Fitting a nanobody to a VapC family toxin

The site on this target, a VapC family toxin of a type II toxin-antitoxin system from Verrucomicrobiales, posed a problem of mixed chemistry. It was largely helical and rich in leucine, isoleucine and valine, with charged side chains among them. A binder had to cover the nonpolar surface without burying a charge that lacked a partner. All structures and binding effects described here were predicted by computation, and none was measured.

Target sequence: MKLLLDTCAALWWWDGSSRLSAAAEAALEEQSNEVALHQVTFLEIAIKHSRGKLGIPKAPQALVAEALEEYELAYHRLGDRDIVRLATLPLHHRDPFDRLLIAHALEHSLTVVTSDSKFAEYGVSVLW

Starting nanobody (VHH) sequence: EVQLVESGGGLVQAGGSLRLSCVASGITFGPFMQAWYRQPPGNERDWVATIADGRTFYADSVKGRFTVSRDNAKNTLYLQMNSLEPEDTATYYCWDFLDDIWGQGTLVTVSS

Predicted starting complex, target first:
């Protein structure tokens, strides 16, 4: 499977949190799966940390760089198709960071690892 | 207080032009992403244009006629609308990605 982390799932996985479901952990650790982190997750972590709205053990750049290497994550960048897809998504008053992840997952046929059942309302495949 | 305020709407004849403005207060427009949406009477809110990291994107229905831009010194997002058609009649809304805020809207009416 090709998996895309949402921000919370990424942070819980990197922290070893019990908040990560057994199914999500098994899928993320399955060697035949490709696990991706989107550039927008780094942006979300950095912005929320700078505004005092996210407690993390180290600077956002160091946290993300170490996670990319340690977990051998595929790093996905914001593309033009992601922006256009985001713009046409239904406005269900969801977090715009979440909507961008959804847009990317739809464009690239990725399964999102997320505990938020509202992702599936956009028609994206979810795993939890 | 964080607020987006649109202005510049009004009545215009088909083929005419308008420039909409969206002024941000309480925040500074960042470089990441802002957009214009519109809601035609009795319909859902539709995407019009996006400015993101110095690049611009347009819905097919407005491409070539509308131009989105941002003036950082005035903390203002613009929508230049040319060759207006009756189908462009809508309330136009400004949106900022990072703070997920919308303006109250400005009405554009295009008469035939």
């Amino acid at each position: 499977m090709k998996l895309l982390l949402d921000t919370c799932a990424a942070l819980w996985w990197w922290d070893g949190s019990s908040r990560l479901s057994a199914a999500a952990e098994a899928a993320l650790e399955e060697q035949s799966n490709e696990v991706a982190l989107h550039q927008v997750t780094f942006l979300e972590i950095a912005i929320k940390h700078s505004r005092g709205k996210l407690g993390i053990p180290k600077a956002p750049q160091a946290l993300v760089a170490e996670a990319l290497e340690e977990y051998e994550l595929a790093y996905h960048r914001l593309g033009d198709r992601d922006i256009v897809r985001l713009a046409t998504l239904p406005l269900h008053h969801r977090d715009p960071f979440d909507r961008l992840l959804i847009a990317h997952a739809l464009e690239h046929s990725l399964t999102v690892v997320t505990s938020d059942s509202k992702f599936a309302e956009y028609g994206v495949s979810v795993l939890w | 207080e964080v607020q987006l305020v649109e202005s510049g709407g009004g009545l215009v004849q088909a083929g005419g032009s308008l420039r909409l403005s969206c002024v941000a207060s309480g925040i500074t427009f960042g470089p990441f992403m802002q957009a214009w949406y519109r809601q035609p009477p009795g319909n859902e809110r539709d995407w019009v244009a996006t400015i993101a990291d110095g690049r611009t994107f347009y819905a097919d229905s407005v491409k070539g006629r509308f131009t989105v831009s941002r003036d950082n010194a005035k903390n203002t997002l613009y929508l230049q609308m040319n060759s207006l058609e009756p189908e462009d009649t809508a309330t136009y809304y400004c949106w900022d990605f990072l703070d997920d805020i919308w303006g109250q809207g400005t009405l554009v009416t295009v008469s035939s």

Residues were numbered sequentially along each chain, not by an antibody scheme. In the starting model, the binder's CDR1 residues F32 and M33 lay against target leucines, its CDR2 covered the stretch around target D80 and I83, and its CDR3 reached from target L43 and R51 to P96 and L100. The binder's framework met target A87 and L91. Each trial mutated the parent sequence, meaning the best design up to that point, and was compared with it.

In trial 1, A52->V and R55->K, both in CDR2, likely made the nanobody a tighter binder than the parent sequence. The alanine had only grazed target I83, whereas valine, with its extra methyl groups, rested firmly against it. Lysine kept the salt bridge that arginine had made with target D80. Fuller nonpolar contact was a plausible source of the gain, but the mutations were not tested separately. Both were carried forward.

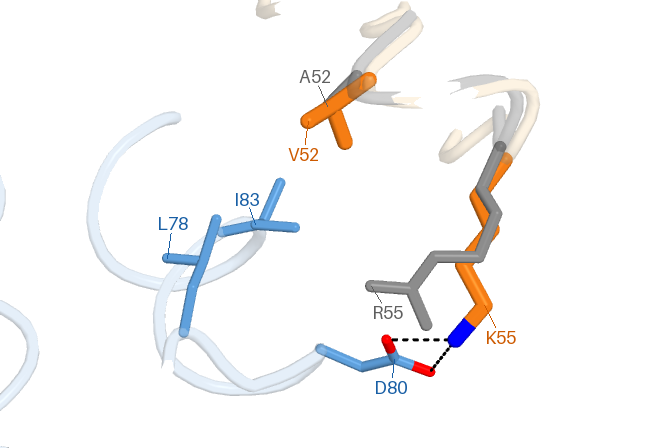
Binder R55->K and A52->V near target L78, D80 and I83, with old side chains in gray, new ones in orange and target residues in blue. Here and below, any dashes link polar atoms that lie close in one sampled model; some don't hold up in repeat predictions, and the text doesn't count them.

Trial 2 combined T50->L in CDR2 with F97->T in CDR3, which on this prediction would make binding much weaker. The variant could not be placed reliably on the target. In the parent, binder T50 lightly brushed target I83 and A87, while binder F97 sat among target L86, P96, F97 and L100. A small polar threonine seemed a poor substitute for a ring in that nonpolar cluster, though the leucine could also have been responsible. Neither mutation was kept.

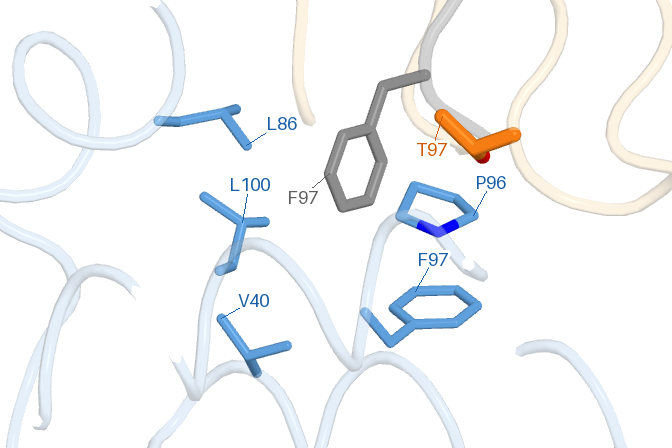
Binder F97->T with target V40, L86, P96, F97 and L100.

Trial 3 put T50->A and D99->I on the binder, and predicted binding fell far below that of the parent sequence. No dependable bound model emerged. Isoleucine could not replace the salt bridge between D99, in CDR3, and target R51, and alanine offered less surface toward target I83 than threonine. Their shares of the loss could not be separated, and both were dropped.

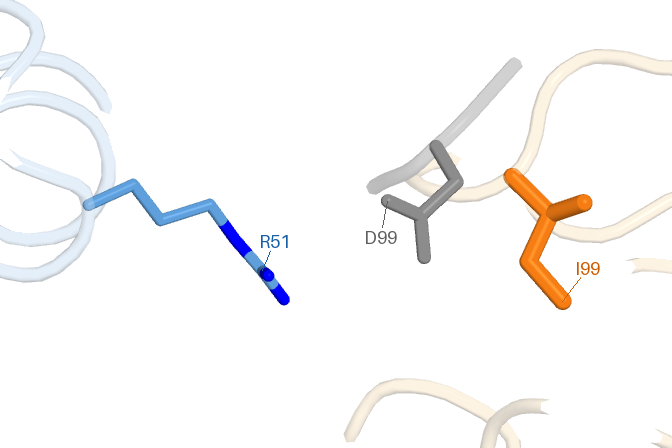
Binder D99->I with target R51.

With F32->L in trial 4, affinity for the target was expected to decrease sharply. The CDR1 phenylalanine had lain against both target L43 and L78, and the leucine variant had no trustworthy binding position. Since leucine is also hydrophobic, the result suggested that the ring's reach or flat shape mattered. F32 stayed.

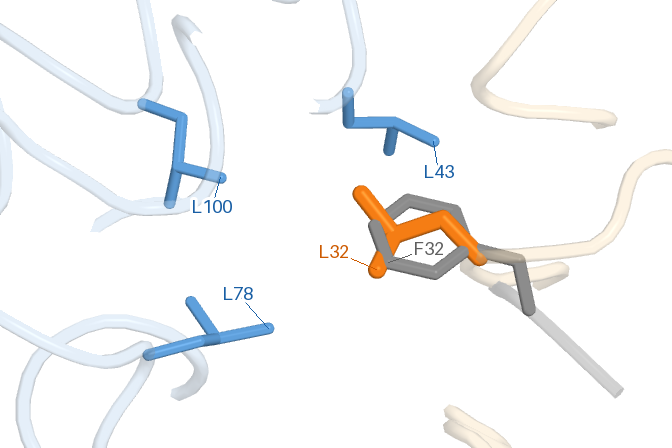
Binder F32->L with target L43, L78 and L100.

In trial 5, D99->W likely made the nanobody a far looser binder than the parent sequence. Its placement on the target became uncertain. Tryptophan can stack against arginine, but it lacks the negative charge with which the aspartate had paired with target R51, and it needs much more room. Either difference could have contributed, and the aspartate was retained.

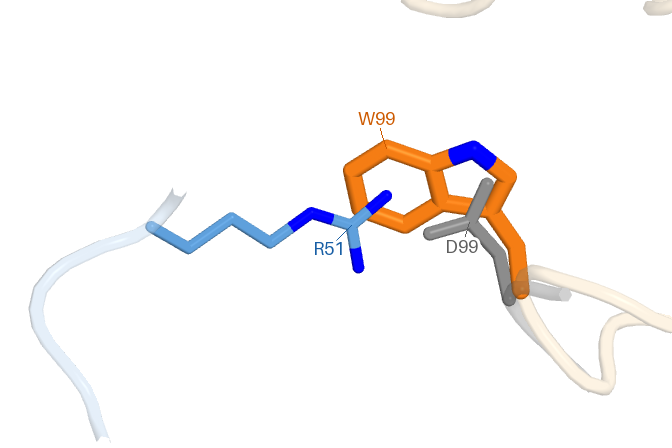
Binder D99->W with target R51.

Trial 6 tested F57->H, which by the calculation would make binding much weaker. In the parent, this CDR2 phenylalanine covered target D80 and I83. Histidine might in principle have hydrogen-bonded to the aspartate, but the variant gave no credible complex. Its smaller, more polar ring was probably a poorer cover for the isoleucine, and it was not adopted.

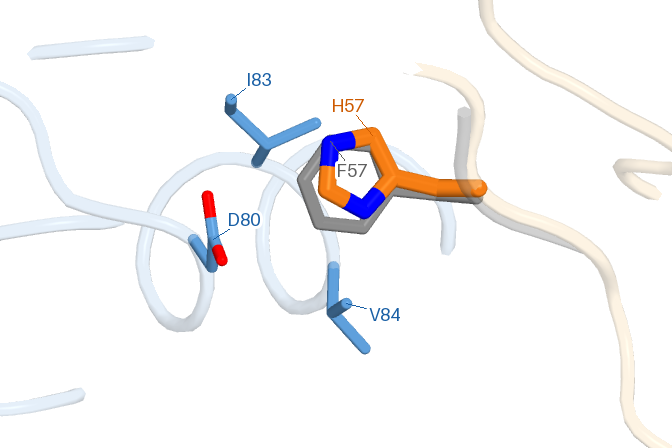
Binder F57->H with target D80, I83 and V84.

Trial 7 placed T50->Y on the binder, and computed binding went steeply down against the parent sequence. The threonine's light contact with target I83 and A87 might have looked like space to fill, yet the tyrosine variant could not be positioned with any certainty. The gap may have been too narrow for a ring. T50 remained.

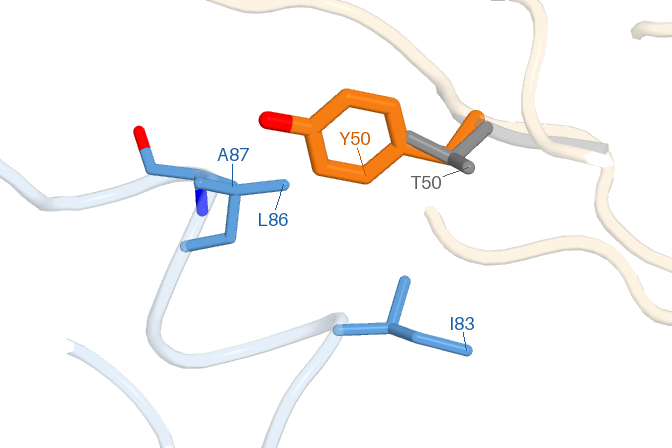
Binder T50->Y with target I83, L86 and A87.

Given L98->K in trial 8, predicted affinity decreased greatly. The CDR3 leucine had rested against target L43, and with lysine no convincing bound arrangement was found. A positive charge was probably unwelcome beside that nonpolar residue, especially with target R51 in the neighborhood. The mutation was discarded.

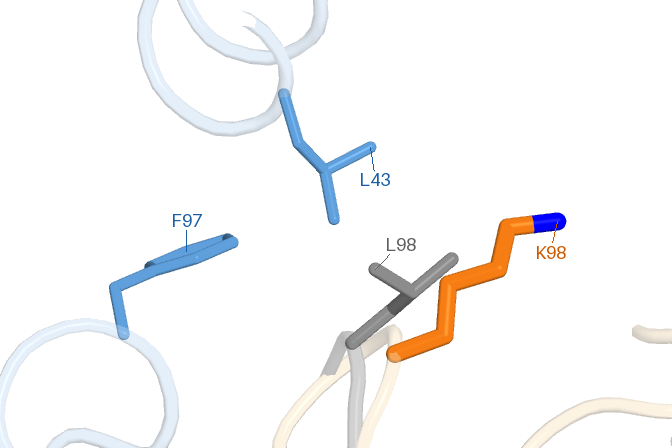
Binder L98->K with target L43 and F97.

In trial 9, L98->V likely made the nanobody a tighter binder than the parent sequence. The side chain changed partners, from target L43 to I47 on the next turn of the same helix. Valine preserved the nonpolar character of the position, and its shorter, branched shape may have let CDR3 settle more comfortably, although the contacts alone did not show why I47 should be the better partner. V98 entered the parent sequence.

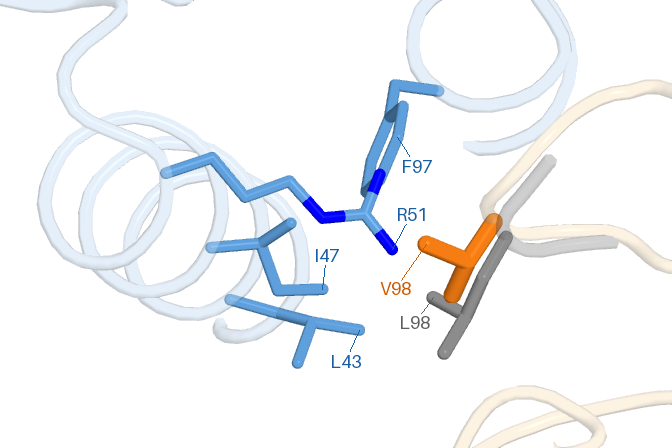
Binder L98->V with target L43, I47, R51 and F97.

Trial 10 introduced F29->D in CDR1, which on this prediction would make binding stronger. The phenylalanine had made no consistent contact with the target. The aspartate formed a salt bridge with target R51, which was also the partner of binder D99. The gain plausibly came from trading an unused hydrophobic group for a charge complementary to the nearby target surface. D29 was carried forward.

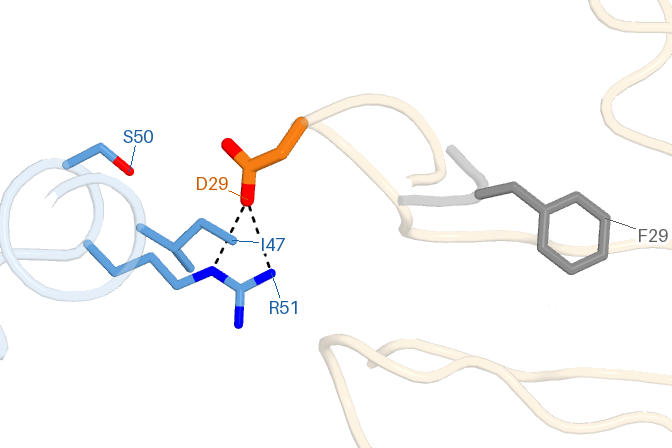
Binder F29->D with target I47, S50 and R51, the old binder laid onto the new pose.

Trial 11 made D29->Q and V98->Y on the binder, and predicted binding dropped far below that of the parent sequence. Glutamine gave up the salt bridge to target R51, instead touching target I47 and hydrogen-bonding to S50. Tyrosine reached both target L43 and I47, and binder D100 gained a salt bridge to target R99. However, binder T50 lost its contact with target I83, and binder F97 its contact with target V40. The new interactions apparently did not repay the lost charge pair and disturbed packing. Neither mutation could be blamed alone, and neither was kept.

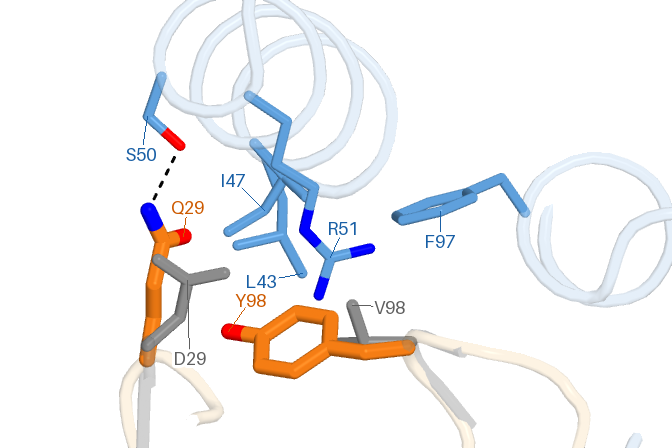
Binder V98->Y and D29->Q with target L43, I47, S50, R51 and F97.

With T50->D in trial 12, affinity was expected to decrease by a wide margin. In the current parent the threonine sat against target I83, and the aspartate variant yielded no reliable complex. Burying a carboxylate beside an isoleucine was probably costly. Together with the tyrosine result, this suggested a position that wanted a compact, uncharged side chain, and T50 was retained.

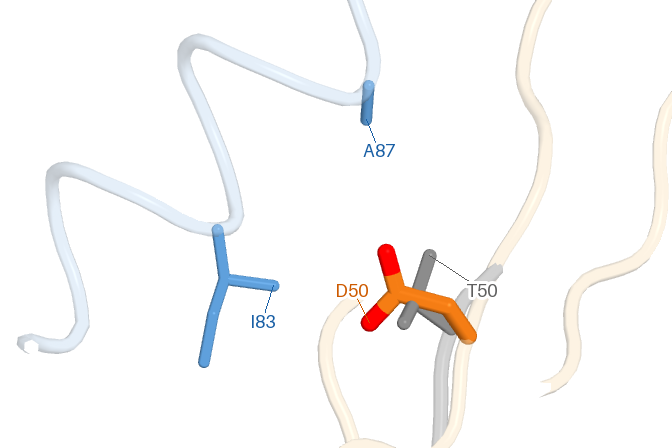
Binder T50->D with target I83 and A87, the variant laid onto the earlier design's pose.

In trial 13, F32->V and F57->V likely made the nanobody a much looser binder than the parent sequence. V57 still touched target D80 and I83, but V32 no longer held target L43 or L78. Binder M33 also lost target L86, and framework Y37 lost its hydrogen bond to the backbone of target A87. The damage at position 32 agreed with the earlier leucine result, though a contribution from position 57 could not be excluded. Both phenylalanines stayed.

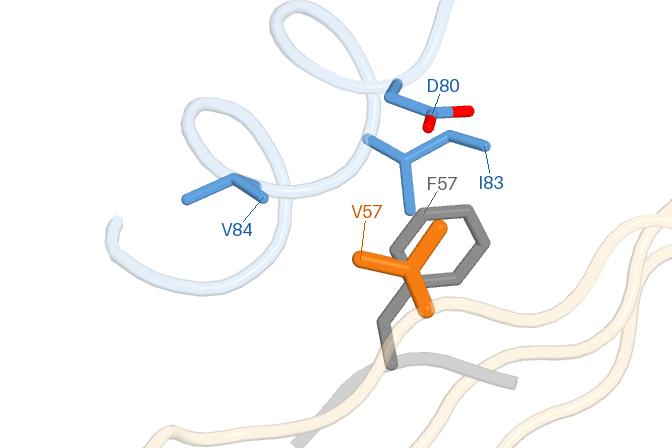
Binder F57->V with target D80, I83 and V84.

Trial 14 paired K55->Y with V98->Y, which by the calculation would make binding much weaker. The modelled binding position was too uncertain for new contacts to be read. Tyrosine at 55 removed the positive charge facing target D80, and tyrosine at 98 put a large ring where valine had fitted against target I47. Both variants containing Y98 had fared poorly, but each carried another mutation that removed a salt bridge, so the case against it remained indirect. The parent was unchanged.

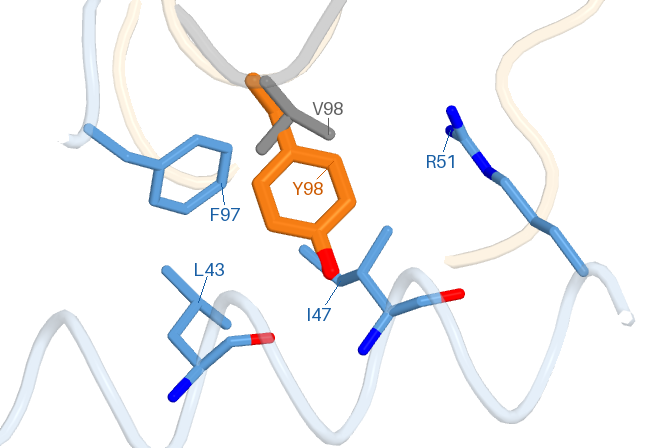
Binder V98->Y with target L43, I47, R51 and F97, the variant laid onto the earlier design's pose.

Trial 15 put D99->E on the binder, and predicted binding was roughly flat against the parent sequence. The longer glutamate preserved the salt bridge to target R51, although binder Y37 lost its hydrogen bond to the target A87 backbone. Set beside the tryptophan result, this suggested that negative charge mattered more here than exact length. With no clear gain, D99 was kept.

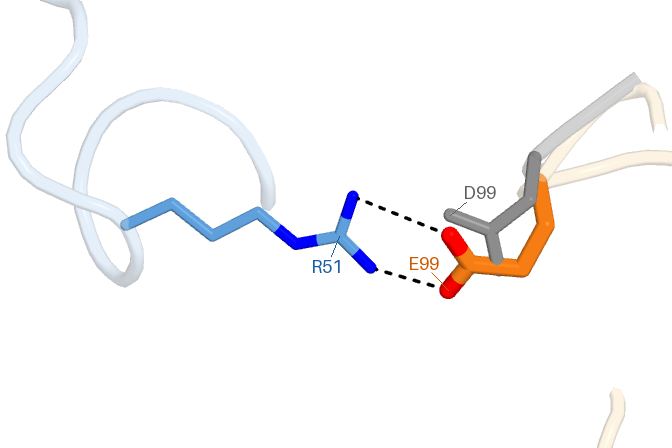
Binder D99->E with target R51.

Given M33->F in trial 16, affinity was predicted to decrease. The CDR1 methionine had contacted target L86, and phenylalanine reached both L86 and L100. Next door, however, binder F32 lost target L78. The rigid ring may have gained its extra contact by displacing that neighbor, which the flexible methionine had accommodated. M33 remained.

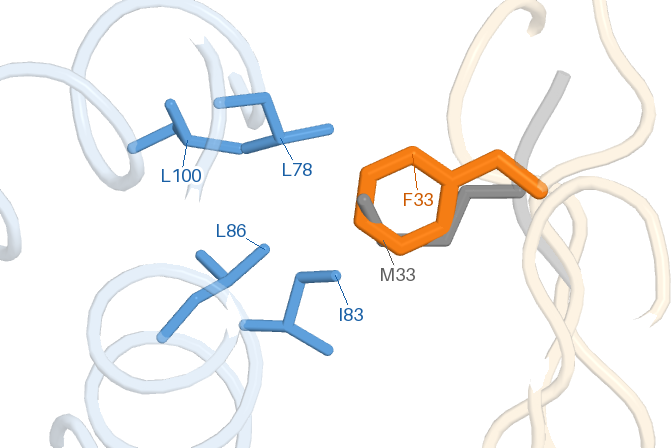
Binder M33->F with target L78, I83, L86 and L100.

In trial 17, D29->E and F32->M likely made the nanobody a looser binder than the parent sequence. Despite having the same charge as aspartate, glutamate made no lasting contact with the target, and the salt bridge from position 29 to target R51 was lost. Methionine kept target L43 but not L78. Either loss could have explained the decline, and both mutations were left out.

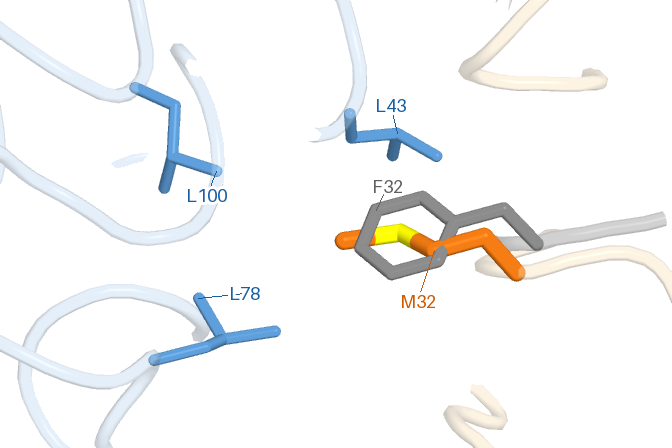
Binder F32->M with target L43, L78 and L100.

The best design overall was the one from trial 10, carrying F29->D, A52->V, R55->K and L98->V. It was predicted to bind far better than the starting nanobody, and its interface was modelled with confidence.

Final sequence: EVQLVESGGGLVQAGGSLRLSCVASGITDGPFMQAWYRQPPGNERDWVATIVDGKTFYADSVKGRFTVSRDNAKNTLYLQMNSLEPEDTATYYCWDFVDDIWGQGTLVTVSS

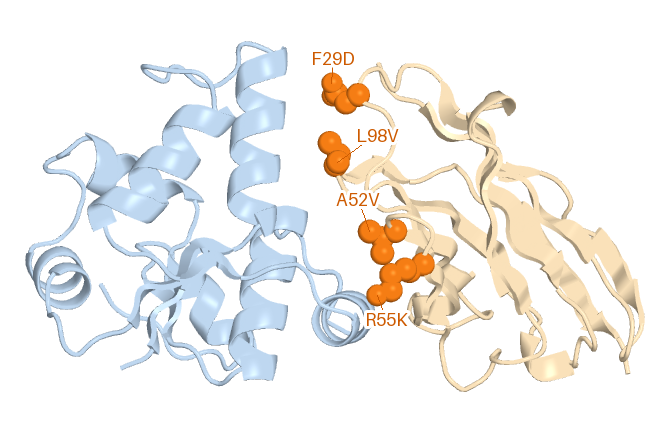
The whole final complex, with the target in pale blue, the binder in pale orange and the side chains that differ from the start as orange spheres.

Taken together, the predictions favored a closely fitted nonpolar surface with complementary charges beside it. The binder's aromatic residues were F32 spanning target L43 and L78, F57 over target D80 and I83, and F97 among target V40, L86, P96, F97 and L100, although the last was only mutated as part of a pair. Smaller or more flexible side chains suited the spaces between: binder V98 at target I47, T50 and V52 at target I83, and M33 at target L86. Binder Y37, R45, W47, W95, D100 and W102 completed the contact with target A87, L91 and P96, but were never varied.

For charge, the predictions favored acidic residues facing target R51, with aspartate at binder position 29 and either aspartate or glutamate at 99, and a basic residue at 55 facing target D80. They argued against shrinking the binder's contacting phenylalanines, introducing rings at 33 or 50, putting aspartate at 50 or lysine at 98, and giving up a salt bridge for bulk. Added contacts did not improve predicted binding in the variants that lost established ones nearby.